Student: The target is a bacterial DUF1877 family protein: MRLWLEIEGEGALPILPGEGAALCAFCSFAVSRGFGATHPLIALADRLHDQHRVRMGPLTTFYDSEVEDAEDSEKLELAWQDAAELKEAAEQMITALDSDEQARTLARRGGAEELQEQAGALVAQLGQAVERARRVRLVYAL

The starting minibinder is: SELDSIKAFFNMLVENYKVAFEALMKNPEDADLKKAENDIEAYAEQIQALINEADAEEDPEKKQAMQKKLKKMIENLREMILDVVDIVRKRQQ

Structure prediction before any mutation:
Amino acid sequence: MRLWLEIEGEGALPILPGEGAALCAFCSFAVSRGFGATHPLIALADRLHDQHRVRMGPLTTFYDSEVEDAEDSEKLELAWQDAAELKEAAEQMITALDSDEQARTLARRGGAEELQEQAGALVAQLGQAVERARRVRLVYAL
Amino acid sequence: SELDSIKAFFNMLVENYKVAFEALMKNPEDADLKKAENDIEAYAEQIQALINEADAEEDPEKKQAMQKKLKKMIENLREMILDVVDIVRKRQQ
């Protein structure tokens, strides 16, 4: 399971540490936040959103990278988003993980201990996209 | 292997759905949510059946075609789950 960043008009960026596996796991569970589920990564998403004001929308906007037909291509075109908004969401998550021991505990219990490291690498890549005023998208492969 | 990655992601998605849906289905009389639950469960059973078939397949080309179909089906399942989440969030607003 891999997750990476693409820049509009420039293609795929380098592989994240651990191939982005912790980000992929967290983002996959974070789509189910807000309903009181007790899974560690859903609880982490709830905590980040409710206590740290982290925006989950940019972080949960990711699609399968494989295109087989026009429908797949259209879905991937809808995944393009503002680089600055995604960067801000990732930075907010990093700040929260750095300052909140319980958030780090939930990440570890959910098997996403490397989440902070992978988010840091993602932020570094997003800095380039922001400077170039390019849209970005998160994509995954199984 | 690629099939191992497919299995892992599918299992994660099913776990996410089960935990999330228990929280979402507080009103069992909601016909739209009940239909969505039935559709998701039936589709997940089809994915599991194809995983089992792909796991037993020895022909590399046939196995690759099954894995390609599985990836598409898993993305469709993810979208079905996201649609339910969106409906419930809009109702809570």

Tutor: All structures and binding effects here are computed predictions, not laboratory measurements.

Student: Binder Ala23 rests against target Phe35. Does A23Y affect binding at all?

Tutor: Yes, it weakens predicted binding. No reliable pose emerges, perhaps because tyrosine is too bulky here.

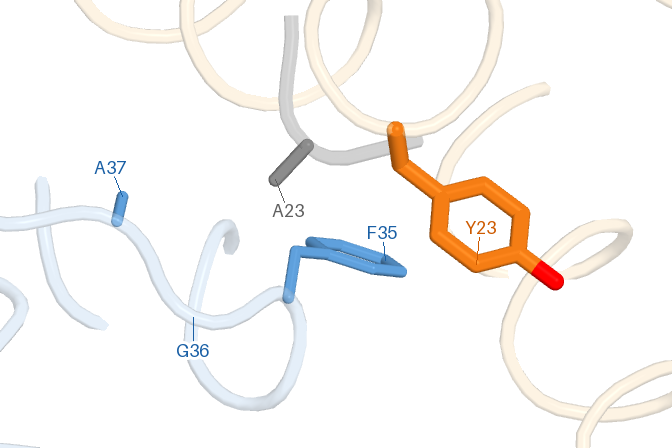
A23Y near target Phe35, Gly36 and Ala37, with the old side chain gray, the new one orange and target residues blue. Dashes in these pictures mark polar contacts in a single prediction; a bond that most other predictions lack is treated as absent in the text.

Student: Binder Met12 touches target Met1, Ala25, Ser28 and Phe29. Does M12Y match, exceed or fall short of the parent sequence, our best so far?

Tutor: Predicted binding falls short, and the placement is uncertain. A rigid ring may not fit where flexible methionine does.

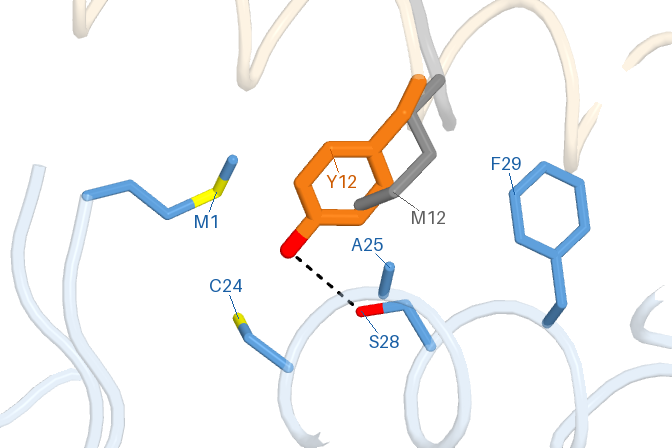
M12Y among target Met1, Ala25, Ser28 and Phe29.

Student: Binder Asn16 touches target Phe29 and hydrogen-bonds to Ser32 and the Ser28 backbone. Does N16R improve or spoil binding?

Tutor: It spoils predicted binding badly. No convincing complex forms; arginine is probably too long for this polar site.

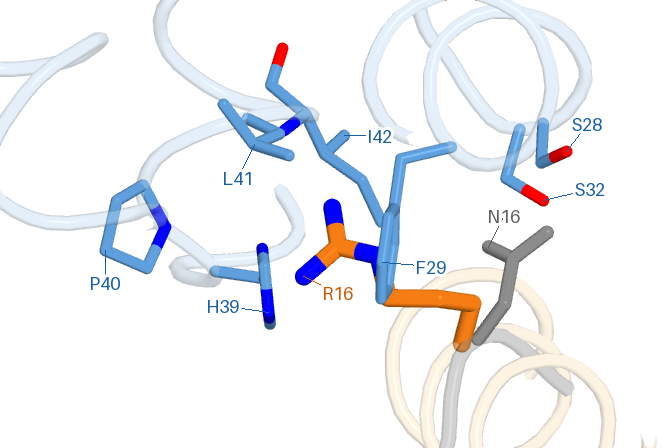
N16R overlaid on the parent pose, near target Ser28, Phe29 and Ser32.

Student: Binder Lys68 contacts target Glu68. Does K68N undermine the parent sequence?

Tutor: No, it keeps pace in the prediction, though it isn't kept. Asn68 has no lasting contact, while binder Ile74 and Arg78 pick up target Leu142 and Tyr140, respectively. The lysine seems dispensable.

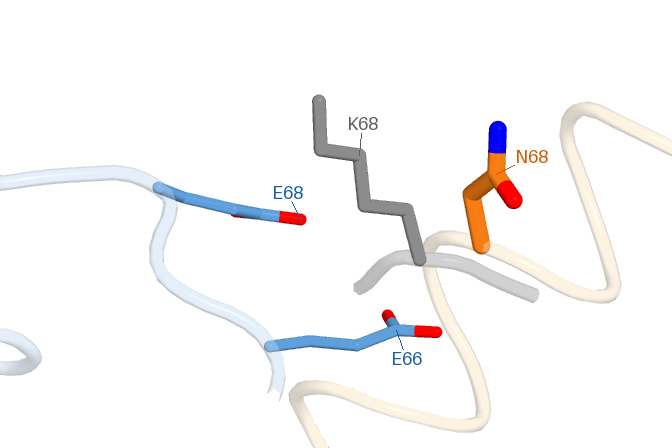
K68N near target Glu66 and Glu68.

Student: Binder Asn16 bonds to target Ser28 and Ser32, and binder Lys72 pairs with target Asp72. Does N16H+K72R sacrifice binding strength?

Tutor: No, predicted strength improves, and this becomes the parent sequence. His16 keeps target Phe29 and Ser32 but loses the Ser28 bond. Arg72 forms salt bridges with target Glu68 and Asp69. Target Ala37 now meets binder Ala23 instead of Val19, and the previous round's added contacts appear here too. Arginine may suit the acidic loop, but neither edit can be credited alone.

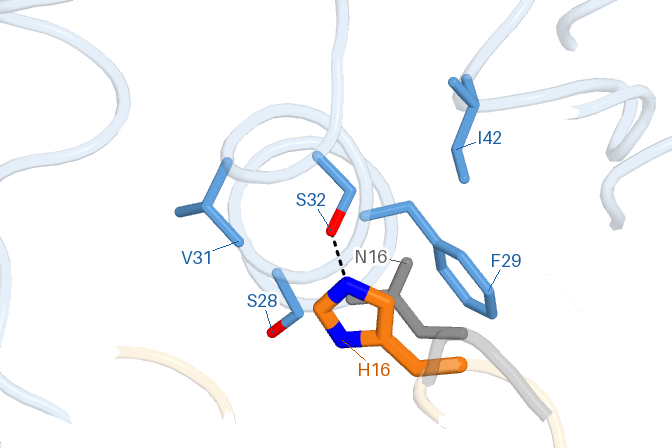
N16H near target Ser28, Phe29 and Ser32.

Student: Binder Glu75 hydrogen-bonds to target Tyr140 and lies against like-charged Asp64. Does E75F do anything to binding?

Tutor: Yes, modelled binding weakens. The ring touches target Asp64, Tyr140 and Leu142, but the hydrogen bond disappears, as does binder Arg78's bond to the target Phe62 backbone. Those losses may outweigh any relief from repulsion.

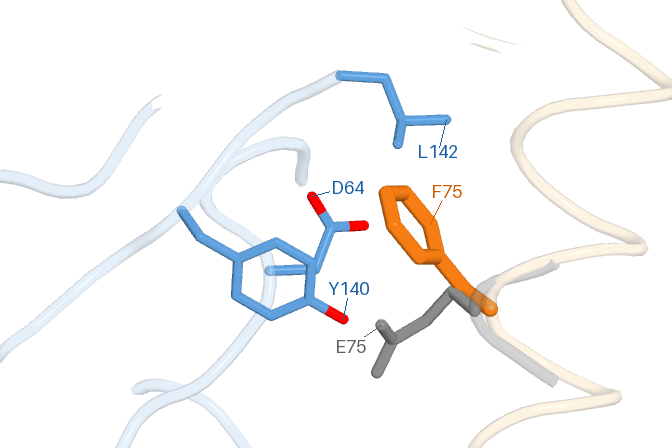
E75F beside target Asp64, Tyr140 and Leu142.

Student: Binder Glu15 touches target Phe29 and bonds to His39; binder Arg78 bonds to target Phe62 and touches Tyr140. How does E15D+R78K compare with the parent sequence?

Tutor: Its predicted binding falls far short, with no dependable pose. Both edits preserve charge but shorten the side chain, so reach may matter at either position.

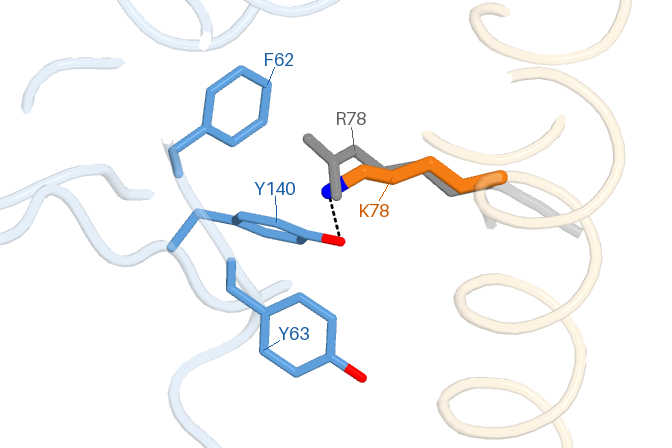
R78K near target Phe62, Tyr63 and Tyr140.

Student: Binder Phe9 nestles among target Met1, Tyr140 and Leu142, while binder Arg72 pairs with target Glu68 and Asp69. Does F9K+R72K help or spoil binding?

Tutor: It is predicted to spoil it severely, leaving the pose unresolved. I suspect the charge placed in a hydrophobic patch, since the starting design accommodates Lys72, but the effects aren't separated.

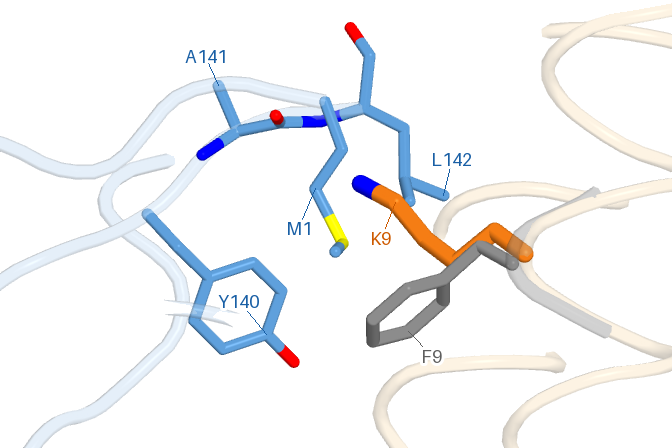
F9K overlaid on the parent pose, near target Met1, Tyr140 and Leu142.

Student: Binder Arg78 contacts target Phe62 and Tyr140, and binder Val85 touches target Phe35. Does R78K+V85I undermine that fit?

Tutor: Yes, predicted binding drops sharply, and the binder cannot be placed reliably. Two poor variants now share R78K, which casts suspicion on it without isolating it.

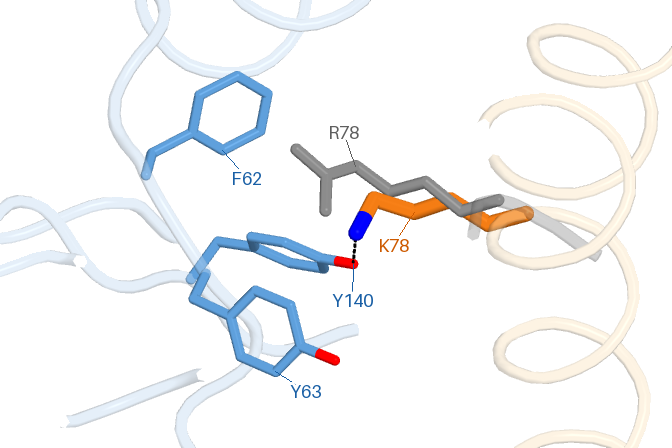
R78K beside target Phe62, Tyr63 and Tyr140.

Student: Binder Lys69, on the third helix, has no consistent target contact. Does K69L sacrifice strength?

Tutor: Yes, computed strength falls. Leucine finds no stable partner either, so the contacts don't explain this.

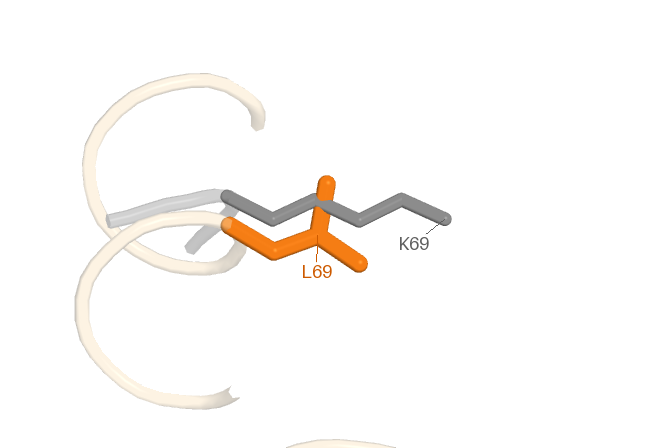
K69L, with no target residue close enough to draw.

Student: Does R78I affect binding, given binder Arg78's packing against target Phe62 and Tyr140?

Tutor: Yes, it greatly weakens predicted binding, with no trustworthy pose. Isoleucine's short, nonpolar side chain cannot hydrogen-bond to the target Phe62 backbone, which probably contributes.

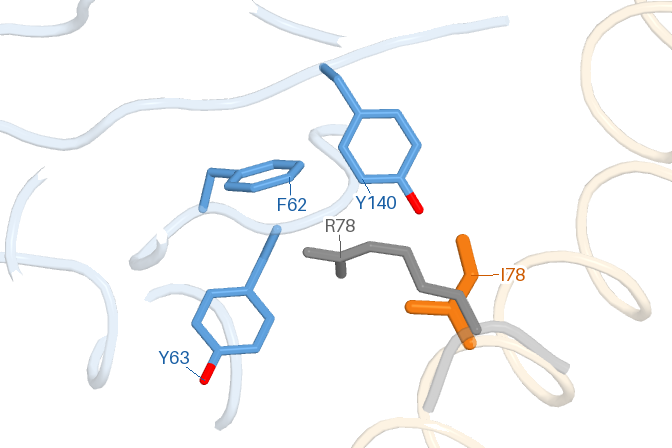
R78I overlaid on the parent pose, near target Phe62, Tyr63 and Tyr140.

Student: Binder Val19, on the first helix, leans on target His39. Does V19A retain the parent sequence's binding?

Tutor: It far exceeds it in the prediction and becomes the parent sequence. Ala19 still touches His39, binder Lys26 gains a hydrogen bond to the target Gly36 backbone, and binder Lys71 forms a salt bridge with target Glu66. The smaller side chain may let the helix settle more comfortably.

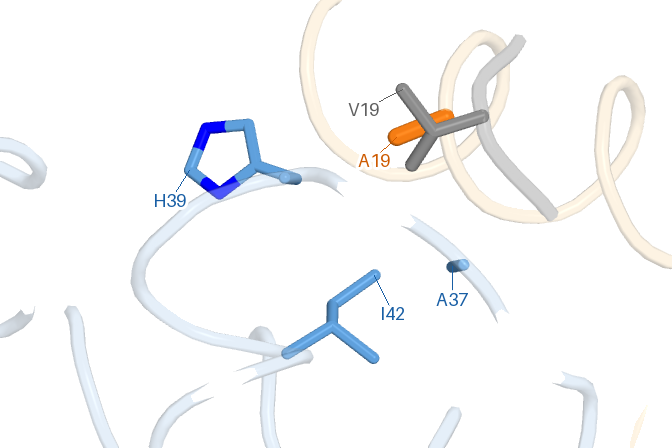
V19A near target Ala37, His39 and Ile42.

Student: Binder Arg78 still meets target Phe62 and Tyr140. Does R78I improve or spoil this new parent sequence?

Tutor: It again spoils predicted binding badly, with no clear docking. Ala19 apparently cannot compensate for losing the arginine.

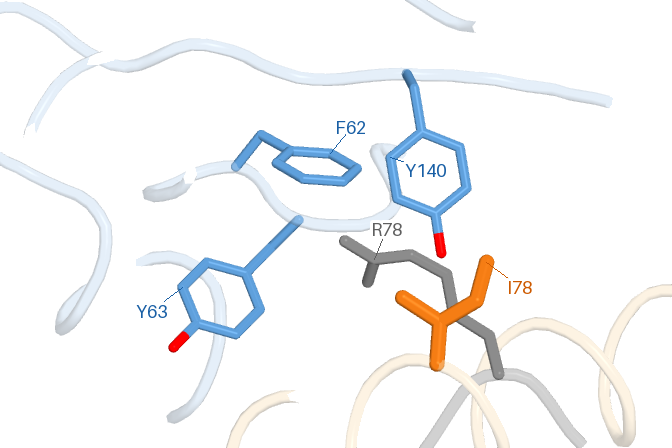
R78I beside target Phe62, Tyr63 and Tyr140.

Student: Binder Lys26 bonds to the target Gly36 backbone. Does K26H undermine binding?

Tutor: No, modelled binding keeps pace, and the parent sequence stays. His26 makes no persistent contact, suggesting that bond contributes little.

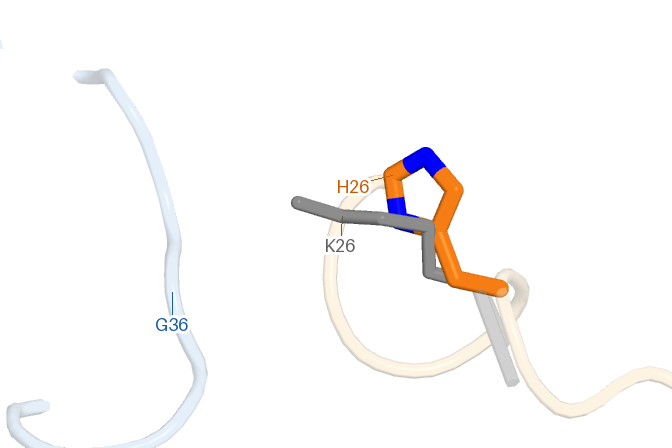
K26H near target Gly36.

Student: Binder Gln92 lies against target Phe35. Does Q92L cost any strength?

Tutor: No, predicted strength is preserved, but the edit isn't adopted. Leucine touches the same ring, so extra hydrophobicity at this helix end seems to add nothing.

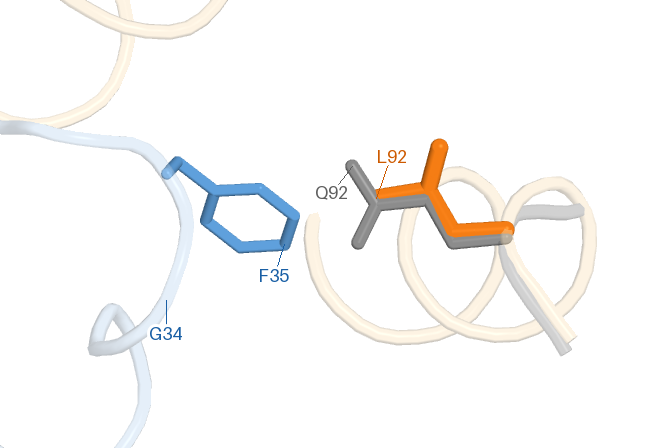
Q92L near target Gly34 and Phe35.

Student: Binder Val85 also touches target Phe35. Does V85I alone do anything?

Tutor: Not really, it's predicted to be neutral and isn't carried forward. Isoleucine keeps Phe35 and adds target Ser32. That tolerance points further toward R78K in the earlier pairing, although the parent sequence differs.

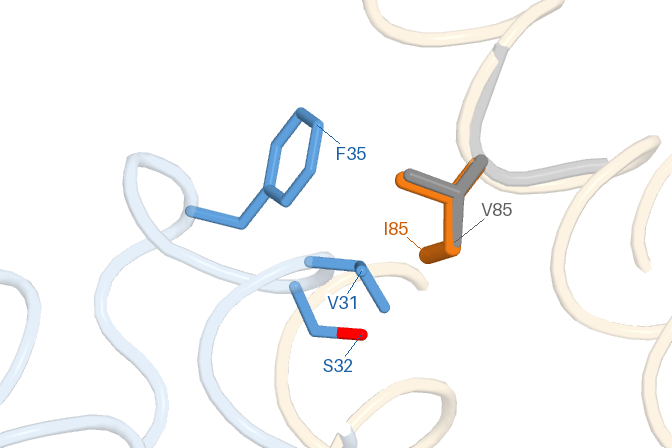
V85I near target Val31, Ser32 and Phe35.

Student: Binder Glu75 still sits against negatively charged target Asp64. Does E75K match, exceed or trail the parent sequence?

Tutor: It exceeds it in predicted binding and is kept. Binder Lys75 touches target Asp64, forms a salt bridge with Asp72 and hydrogen-bonds to the Glu66 backbone, while binder Lys26 loses its bond. Phenylalanine also removes the negative charge yet fares worse, so the gain probably depends on lysine's new polar interactions.

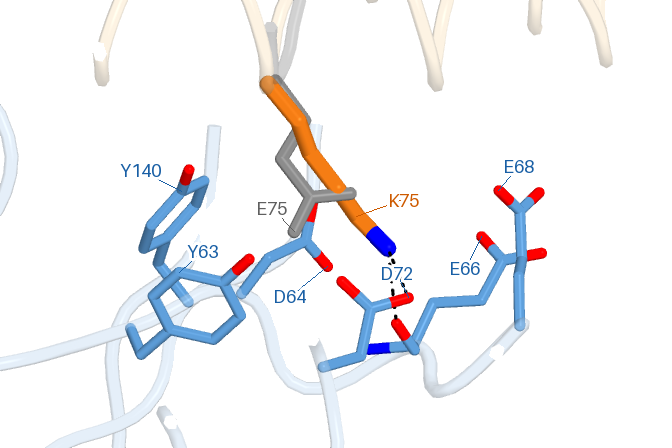
E75K among target Asp64, Glu66 and Asp72.

Student: Which design ranks highest overall?

Tutor: The one carrying N16H+V19A+K72R+E75K, with a confident modelled interface and far better predicted binding than the start: SELDSIKAFFNMLVEHYKAAFEALMKNPEDADLKKAENDIEAYAEQIQALINEADAEEDPEKKQAMQKKLKRMIKNLREMILDVVDIVRKRQQ

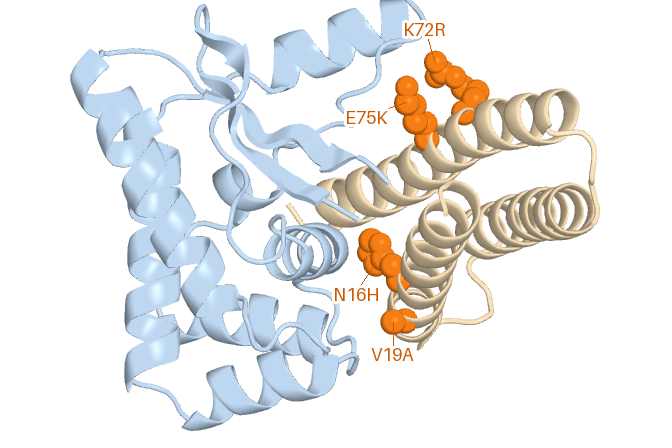
The final complex, with the target pale blue, the binder pale orange and side chains differing from the start as orange spheres.

Student: What does this target want from a binder?

Tutor: On the binder's first helix, the predictions favor hydrophobic Phe9 against target Met1, Tyr140 and Leu142, and flexible Met12 against target Ala25 and Phe29. Binder Glu15 and His16 supply hydrogen bonds to target His39 and Ser32, respectively, while positions 19 and 23 do best as small alanines.

On the third helix, they favor Arg78 reaching the target Phe62 backbone, and positive side chains at 72 and 75 facing the target's acidic stretch from Asp64 to Asp72. Binder Leu24, Val85, Val88, Arg89 and Gln92 surround target Phe35, where the more hydrophobic replacements at 85 and 92 bring no gain.

The predictions argue against tyrosine at binder positions 12 or 23, arginine at 16, leucine at 69, phenylalanine at 75, probably a charge at 9, and, most consistently, replacing Arg78.